User: How does this 63-residue minibinder sit on its target, an Hpt domain-containing protein from unclassified Synechococcaceae?

Starting design: SEEEELEILELLIRIFISLFFPPGGPFSERRNKRAEKFLKEMKKRFKKKDIDFEKVFNEVLNQ

Target: MNGFLESDLFSALPPIPPPSLINWERLRHIAGVDPDFPRVLVQAFVDNGLEQLALLHQALQDQDLSQLAVLAHGLRGSGGNVGSEAFEGLAQRLEGLVHPLVHPLVHPERTEPAPIALEGIPAIQEALIAQAGSLVDEMEAMLHSIEQELRSTDD

The predicted pose of the binder on its target:
């Protein structure tokens, strides 16, 4: 009996490490000759992002859809500006999730109104709020992963 | 080039605003102190450049 050899086609490559959650090369370009500035920037992003996520948790508890939309928009901007496409993507999904609940009747680029105002269906609104809560948890976990990236690039 | 340095400064100002003054708050003394420290680091980055930091900052705010 032959030994258990790995399939050459599927096992010939080493595992690909997950891509970085932060575009460090771009941040180093922005920093110029200051090697510490990218880390200062990303630490600020994590710290301020966690504070904003705490506000999102409060808005979810209060079912404050307007505040959810405002905070999600801000987090999308922060993620995009620091070069975290993954974080920006989660914030964009959160923003898109709550946008119909705030503006149910009109979409500027559409001639078709929504068939049913989502705000008037409590079961659908509660499901969307729960899904928003799951996205916020995912964003929080991502910020902790970004912070771990900071520690692994420490000296 | 001077044009590249100006573009970088404008990007850093947008980053600064988005991180420390996001819509929806909060503003706290701790956040203000972190913002002030970050702003000092930004000014150090451009201290030896012939760039009017305050003028560029105000221009970005008006966009």
């Amino acid at each position: 009996m032959n030994g258990f050899l790995e399939s050459d086609l599927f096992s010939a490559l080493p595992p690909i490490p997950p891509p970085s959650l932060i575009n460090w090369e771009r941040l180093r370009h922005i920093a110029g000759v200051d090697p510490d500035f990218p880390r200062v920037l990303v630490q600020a992003f994590v710290d301020n992002g966690l504070e904003q996520l705490a506000l999102l948790h409060q808005a979810l508890q209060d079912q404050d859809l307007s505040q959810l939309a405002v905070l999600a928009h801000g987090l999308r901007g922060s993620g995009g500006n620091v070069g975290s496409e993954a974080f920006e993507g989660l914030a964009q999904r959160l923003e898109g999730l709550v946008h119909p609940l705030v503006h149910p009747l009109v979409h500027p680029e559409r001639t078709e109104p929504a068939p049913i105002a989502l705000e008037g269906i409590p079961a659908i609104q509660e499901a969307l709020i729960a899904q928003a809560g799951s996205l916020v948890d995912e964003m929080e976990a991502m910020l902790h992963s970004i912070e771990q990236e900071l520690r692994s690039t420490d000296d | 080039s001077e044009e590249e340095e100006l573009e970088i400064l404008e990007l850093l100002i947008r980053i600064f605003i988005s991180l420390f003054f996001p819509p929806g708050g909060p503003f706290s003394e701790r956040r203000n102190k972190r913002a002030e420290k970050f702003l000092k680091e930004m000014k150090k980055r451009f201290k030896k450049k012939d760039i009017d930091f305050e003028k560029v900052f105000n221009e970005v705010l008006n966009q």

Model: It uses two helices and the loop between them. Its first helix lays Ile8, Leu11, Leu12, Ile15 and Leu19 across a mostly hydrophobic target surface that includes Ile30, Phe37, Leu41 and Phe45. The loop reaches target Glu51, Gln52 and Gln67, and the second helix runs back over target Val40 and Phe37. Every structure and every effect on binding described here is computed, not measured.

User: What happens with phenylalanine in place of the binder's Leu12 and leucine in place of its Arg30?

Model: The pair is predicted to bind worse, so the starting design remains the current lead. Phe12 meets the same target residues as leucine, Ile30 and Phe37, while Leu30 in the loop gives up a salt bridge to target Glu51. Either the bulkier ring or the lost charge pair could be responsible.

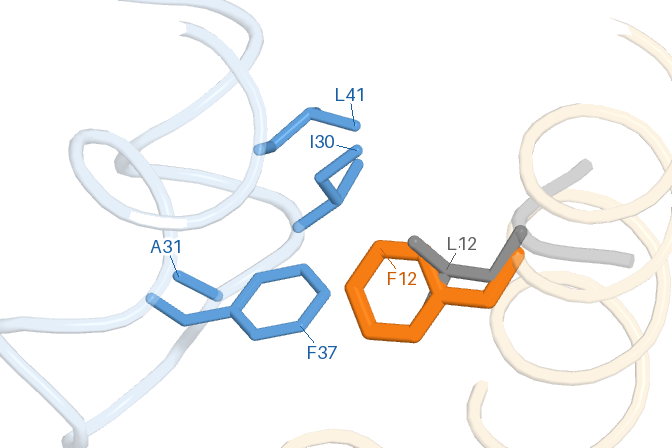
Phenylalanine in place of Leu12 near target Ile30 and Phe37, with the old side chain gray, the new one orange and target residues blue. The close-ups each come from a single predicted structure, whose polar contacts are dashed; the discussion ignores those that don't recur across predictions.

User: And lysine in place of Glu41?

Model: This is expected to be a stronger binder and becomes the current lead. On the second helix, Glu41 holds a negative charge close to target Asp34. Lysine forms a salt bridge there, keeps the contact with target Phe37, and also lies against Asp36 and Val40. Turning repulsion into attraction is the likely benefit.

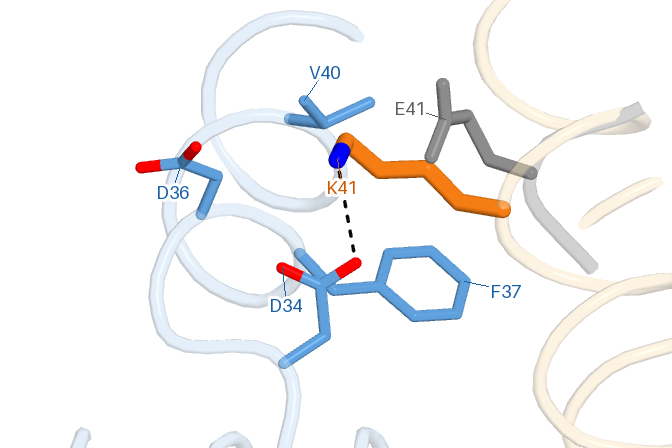
Lysine in place of Glu41, with target Asp34, Asp36, Phe37 and Val40.

User: What about isoleucine in place of Phe38?

Model: It is predicted to bind better, and Ile38 joins Lys41 in the current lead. The ring on the second helix rests against target Phe37 and Leu41, whereas isoleucine touches Val40 and Leu41. A smaller, branched side chain may fit this hydrophobic patch more comfortably. Binder Arg14 and Leu19 also gain backbone hydrogen bonds to the target.

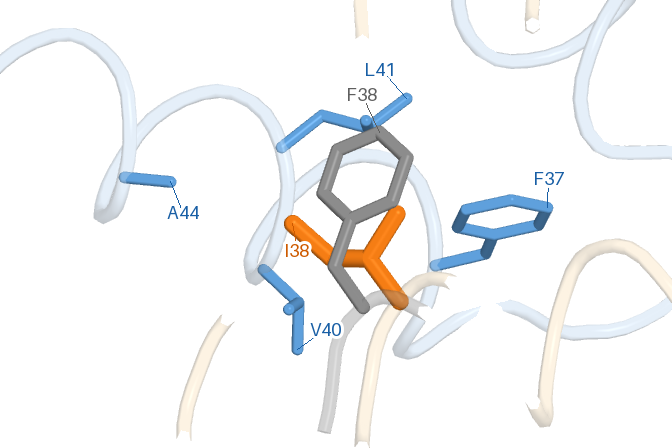
Isoleucine in place of Phe38, among target Phe37, Val40, Leu41 and Ala44.

User: How does asparagine in place of Gly25 fare?

Model: Predicted binding is about the same, and the swap is not kept. This loop glycine only grazes target Gln52 and Leu55. Asparagine makes fuller contact with both, but touching more surface brings no evident gain here.

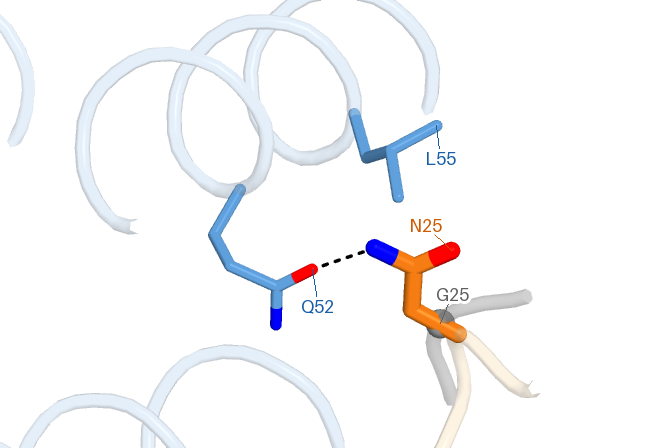
Asparagine in place of Gly25, beside target Gln52 and Leu55.

User: Suppose a round puts tyrosine in place of Leu19 and arginine in place of Lys37.

Model: That design is expected to be a far weaker binder and is dropped. Arg37 preserves lysine's salt bridge to target Asp36 and its contact with Val40. Leu19 sits against target Ala44 and Phe45, but tyrosine loses Phe45 and meets Asn48 instead. A poor fit for the larger, more polar ring seems the likelier cause, though the round does not isolate it.

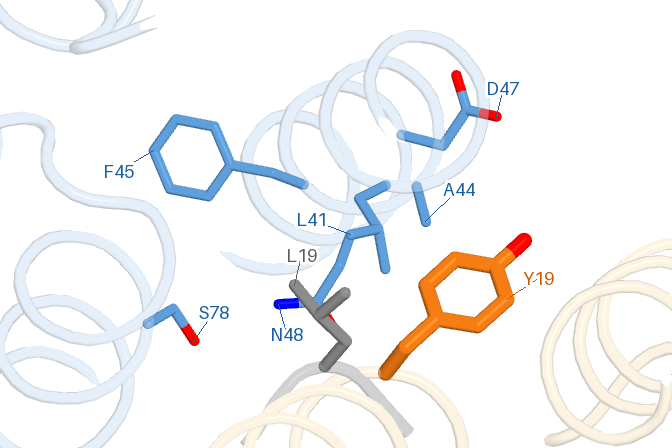
Tyrosine in place of Leu19, near target Ala44, Phe45 and Asn48.

User: What does aspartate in place of Pro22 do?

Model: It leaves predicted binding essentially unchanged, so proline stays. Proline leans on target Gln52 from the loop, and aspartate hydrogen-bonds to that residue instead. Two binder contacts with target Asn48 disappear, perhaps offsetting the new bond.

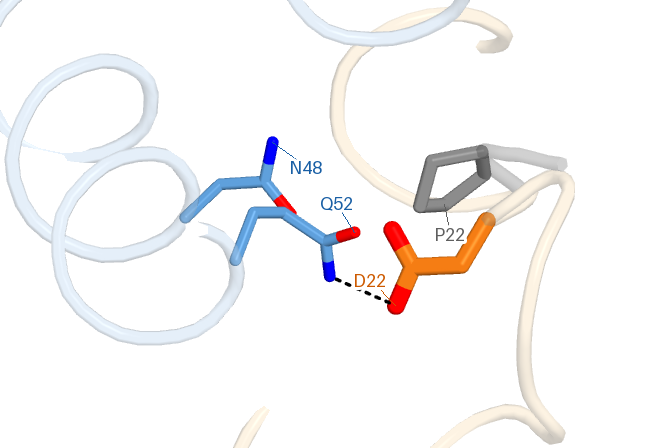
Aspartate in place of Pro22, with target Asn48 and Gln52.

User: And lysine in place of Ser28?

Model: The variant is expected to bind about as well as the current lead, which stands. Lysine turns a marginal contact with target Glu51 into a salt bridge. The binder's loop already offers that glutamate Arg30 and Arg31, so another positive charge may be redundant.

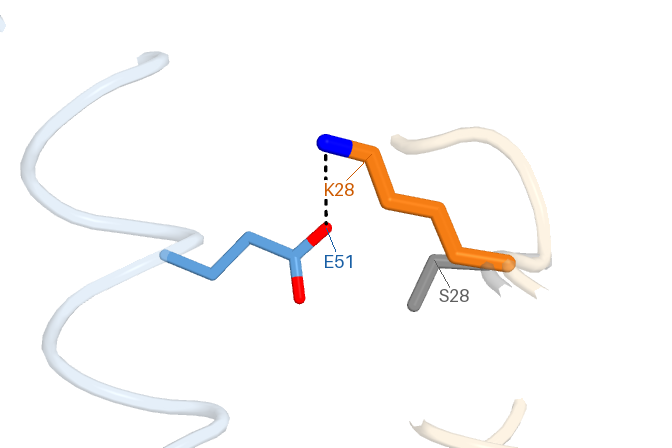
Lysine in place of Ser28, beside target Glu51.

User: What about threonine in place of Glu4 with isoleucine in place of Lys37?

Model: No real change in binding is predicted, and neither is kept. Position 4, on the first helix, has no steady target contact either way. Ile37 loses the salt bridge to target Asp36 and only brushes Val40, suggesting that lysine's contacts here matter little.

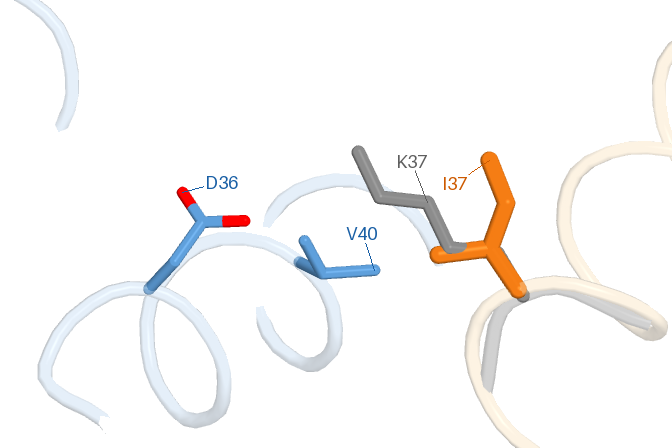
Isoleucine in place of Lys37, with target Asp36 and Val40.

User: How about lysine in place of Ile8 and glutamine in place of Arg34?

Model: Together they are predicted to bind better, and both enter the current lead. Lys8 lies against target His29 and Ile30 as isoleucine does, presumably using the hydrocarbon part of its side chain. On the second helix, Gln34 keeps the contact with target Ala44 and replaces a salt bridge to Asp47 with a hydrogen bond. These contacts do not clearly explain the gain, and neither swap can be credited alone.

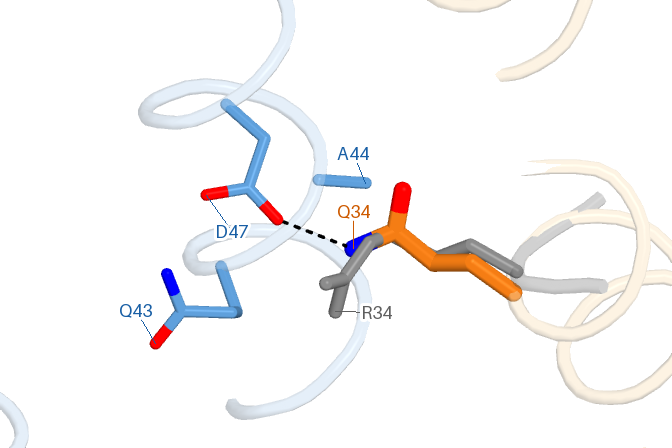
Glutamine in place of Arg34, near target Gln43, Ala44 and Asp47.

User: What follows from alanine in place of Arg31?

Model: Expected binding holds level, and arginine stays. Alanine gives up the salt bridge to target Glu51 and most of the contact with Asn48. Neighboring binder Arg30 still pairs with that glutamate, which may cushion the loss.

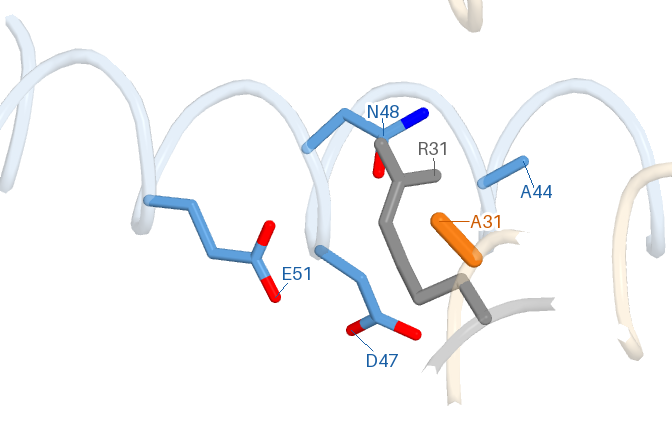
Alanine in place of Arg31, with target Asp47, Asn48 and Glu51.

User: And aspartate in place of Leu11?

Model: It is predicted to bind much the same, so the current lead is unchanged. This first-helix position trades hydrophobic contact with target Ile30 for a salt bridge to target Arg26. The two interactions may be of similar value.

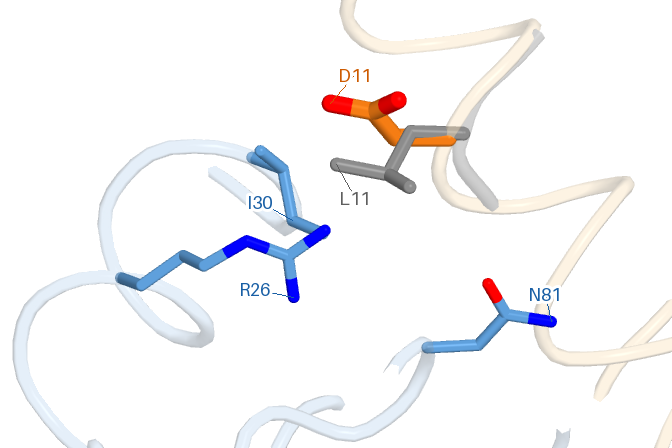
Aspartate in place of Leu11, near target Arg26, Ile30 and Asn81.

User: What happens with arginine in place of Leu19 and alanine in place of Met42?

Model: The design is predicted to bind far worse, and both swaps are discarded. In the current lead, Leu19 contacts target Ala44 and Phe45, while Met42 on the second helix covers target Phe37. The variant cannot be placed reliably on the target, so its contacts are unknown. Putting a charge into a hydrophobic site and trimming a hydrophobic side chain could each do harm.

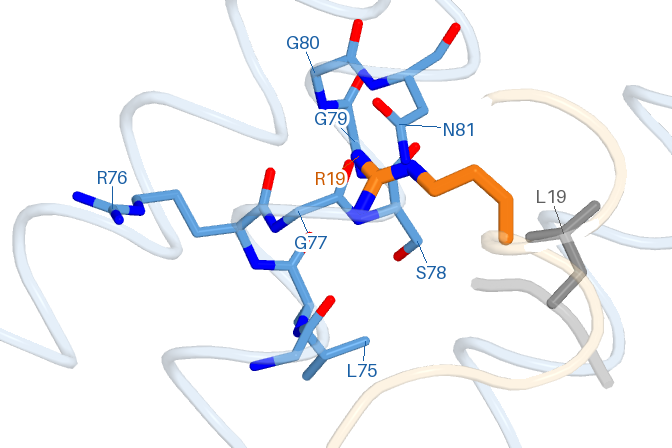
Arginine in place of Leu19, with the variant overlaid on the earlier design's pose, near target Gly74, Ser78 and Asn81.

User: How does alanine in place of Gly25 turn out?

Model: It is expected to be neither a stronger nor a weaker binder, and glycine remains. Glycine's faint contacts with target Gln52, Leu55 and Leu71 give way to no steady contact. With asparagine also neutral, this position appears to contribute little.

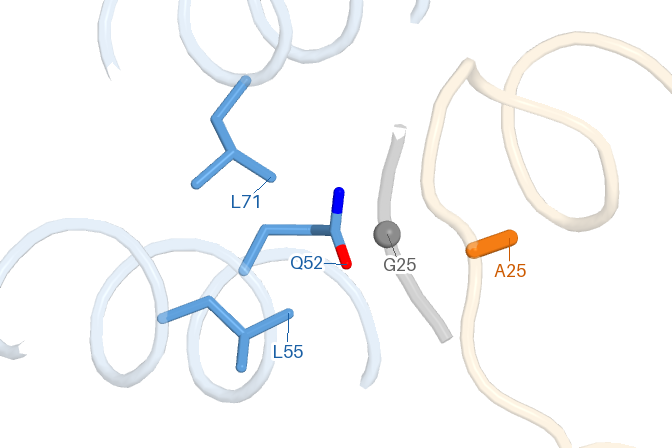
Alanine in place of Gly25, with target Gln52, Leu55 and Leu71.

User: And alanine in place of Lys37?

Model: Predicted binding hardly moves, so the current lead keeps lysine. Alanine removes both the salt bridge to target Asp36 and the contact with Val40. This single swap supports what the isoleucine round suggests: that salt bridge seems dispensable.

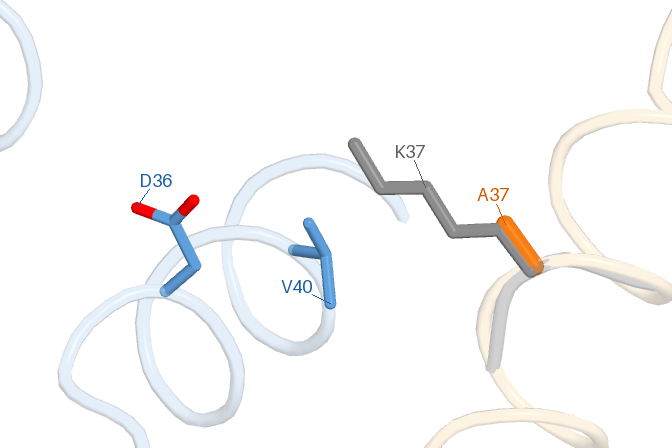
Alanine in place of Lys37, beside target Asp36 and Val40.

User: What about isoleucine in place of Leu11 and methionine in place of Phe46?

Model: A weaker binder is expected, and neither swap is carried forward. Ile11 still touches target Ile30, while Met46 on the second helix loses phenylalanine's light contact with it. Binder Lys41 also loses packing against target Asp36 and Val40. The helices may settle differently, but the contacts do not show which swap is responsible.

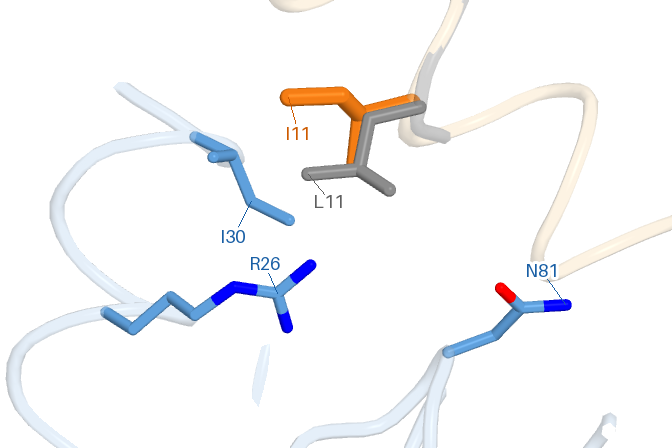
Isoleucine in place of Leu11, near target Arg26, Ile30 and Asn81.

User: Suppose a round has phenylalanine in place of Leu12 and glutamine in place of Arg14.

Model: This combination is predicted to bind much worse and is set aside. Position 14 only skims target Asn81 with either side chain. Phe12 keeps target Phe37 but loses Ile30, and binder Lys8, Ile15 and Leu19 also lose hydrophobic contacts. The ring may be displacing the first helix, although phenylalanine is never tried alone here.

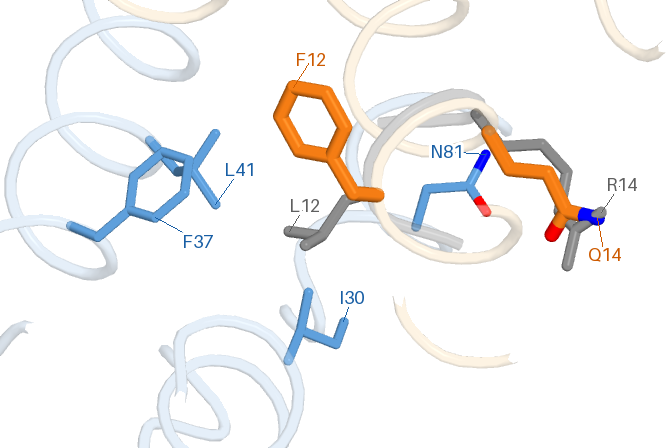
Phenylalanine in place of Leu12 and glutamine in place of Arg14, with target Ile30, Phe37, Leu41 and Asn81.

User: And arginine in place of Leu12 with methionine in place of Phe20?

Model: These are expected to make a weaker binder, so the current lead stands. Arg12 still touches target Ile30 and Phe37 and adds a hydrogen bond to the Ile30 backbone, but it brings a charge onto a hydrophobic patch. Met20, at the end of the first helix, loosens the contact with target Ala44. Either cost could outweigh the new bond.

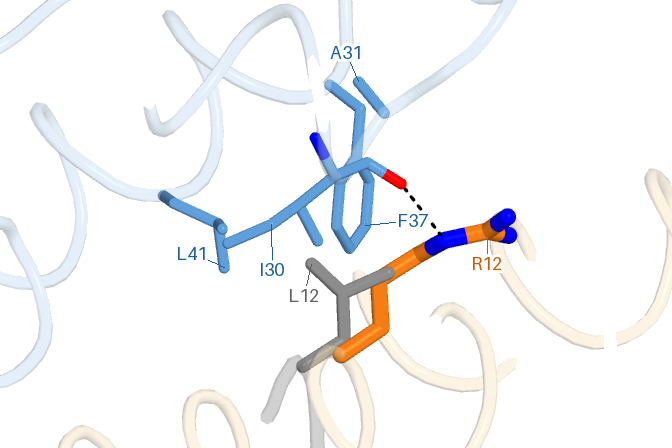
Arginine in place of Leu12, among target Ile30, Ala31, Phe37 and Leu41.

User: What about glutamate in place of Leu11 and isoleucine in place of Arg14?

Model: The prediction is for about equal binding, and neither is adopted. Glu11 retains the contact with target Ile30 and adds a salt bridge to Arg26, while Ile14, like arginine, scarcely reaches target Asn81. An exposed charge pair may gain little over interacting with water.

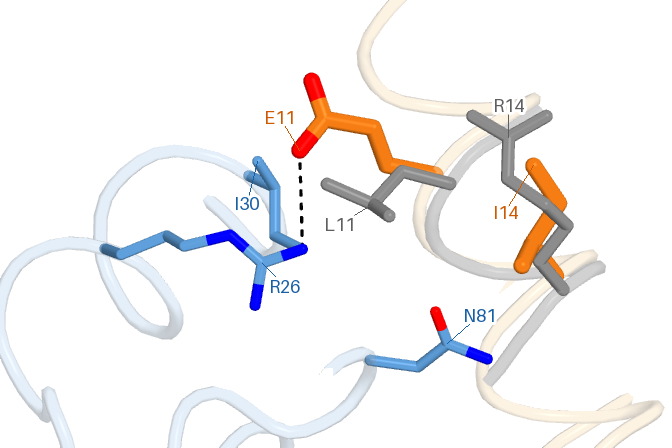
Glutamate in place of Leu11 and isoleucine in place of Arg14, near target Arg26, Ile30 and Asn81.

User: Which design is best overall?

Model: The current lead, carrying Lys8, Gln34, Ile38 and Lys41. It is predicted to bind far better than the starting design, and its interface is modelled with confidence.

Final design: SEEEELEKLELLIRIFISLFFPPGGPFSERRNKQAEKILKKMKKRFKKKDIDFEKVFNEVLNQ

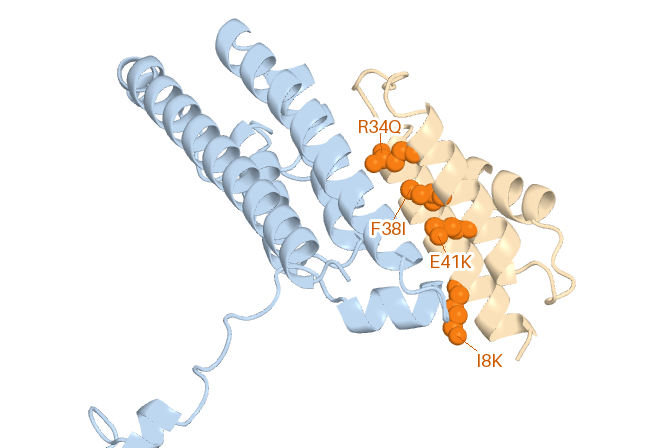
The whole final complex, with the target pale blue, the binder pale orange and the side chains that differ from the start as orange spheres.

User: What does this target want from a binder?

Model: The predictions favor a largely aliphatic binder face against target Ile30, Phe37, Val40, Leu41 and Phe45: leucine at 12 and 19, and isoleucine over phenylalanine at 38, with Ile15 and Met42 alongside. At binder position 41, they favor a positive side chain facing target Asp34 and Asp36. Binder Lys8 and Gln34 are favored as a pair.

They disfavor an acid at binder position 41. Aromatic rings or arginine at 12 and 19 also look worth avoiding, though that evidence comes entirely from paired swaps. Binder positions 22, 25, 28, 31 and 37 tolerate the replacements tried, and 11 accepts an acid. Extra salt bridges to target Arg26 or Glu51 bring no predicted gain, so the priorities appear to be a well-fitted hydrophobic center and no like charges facing each other beside it.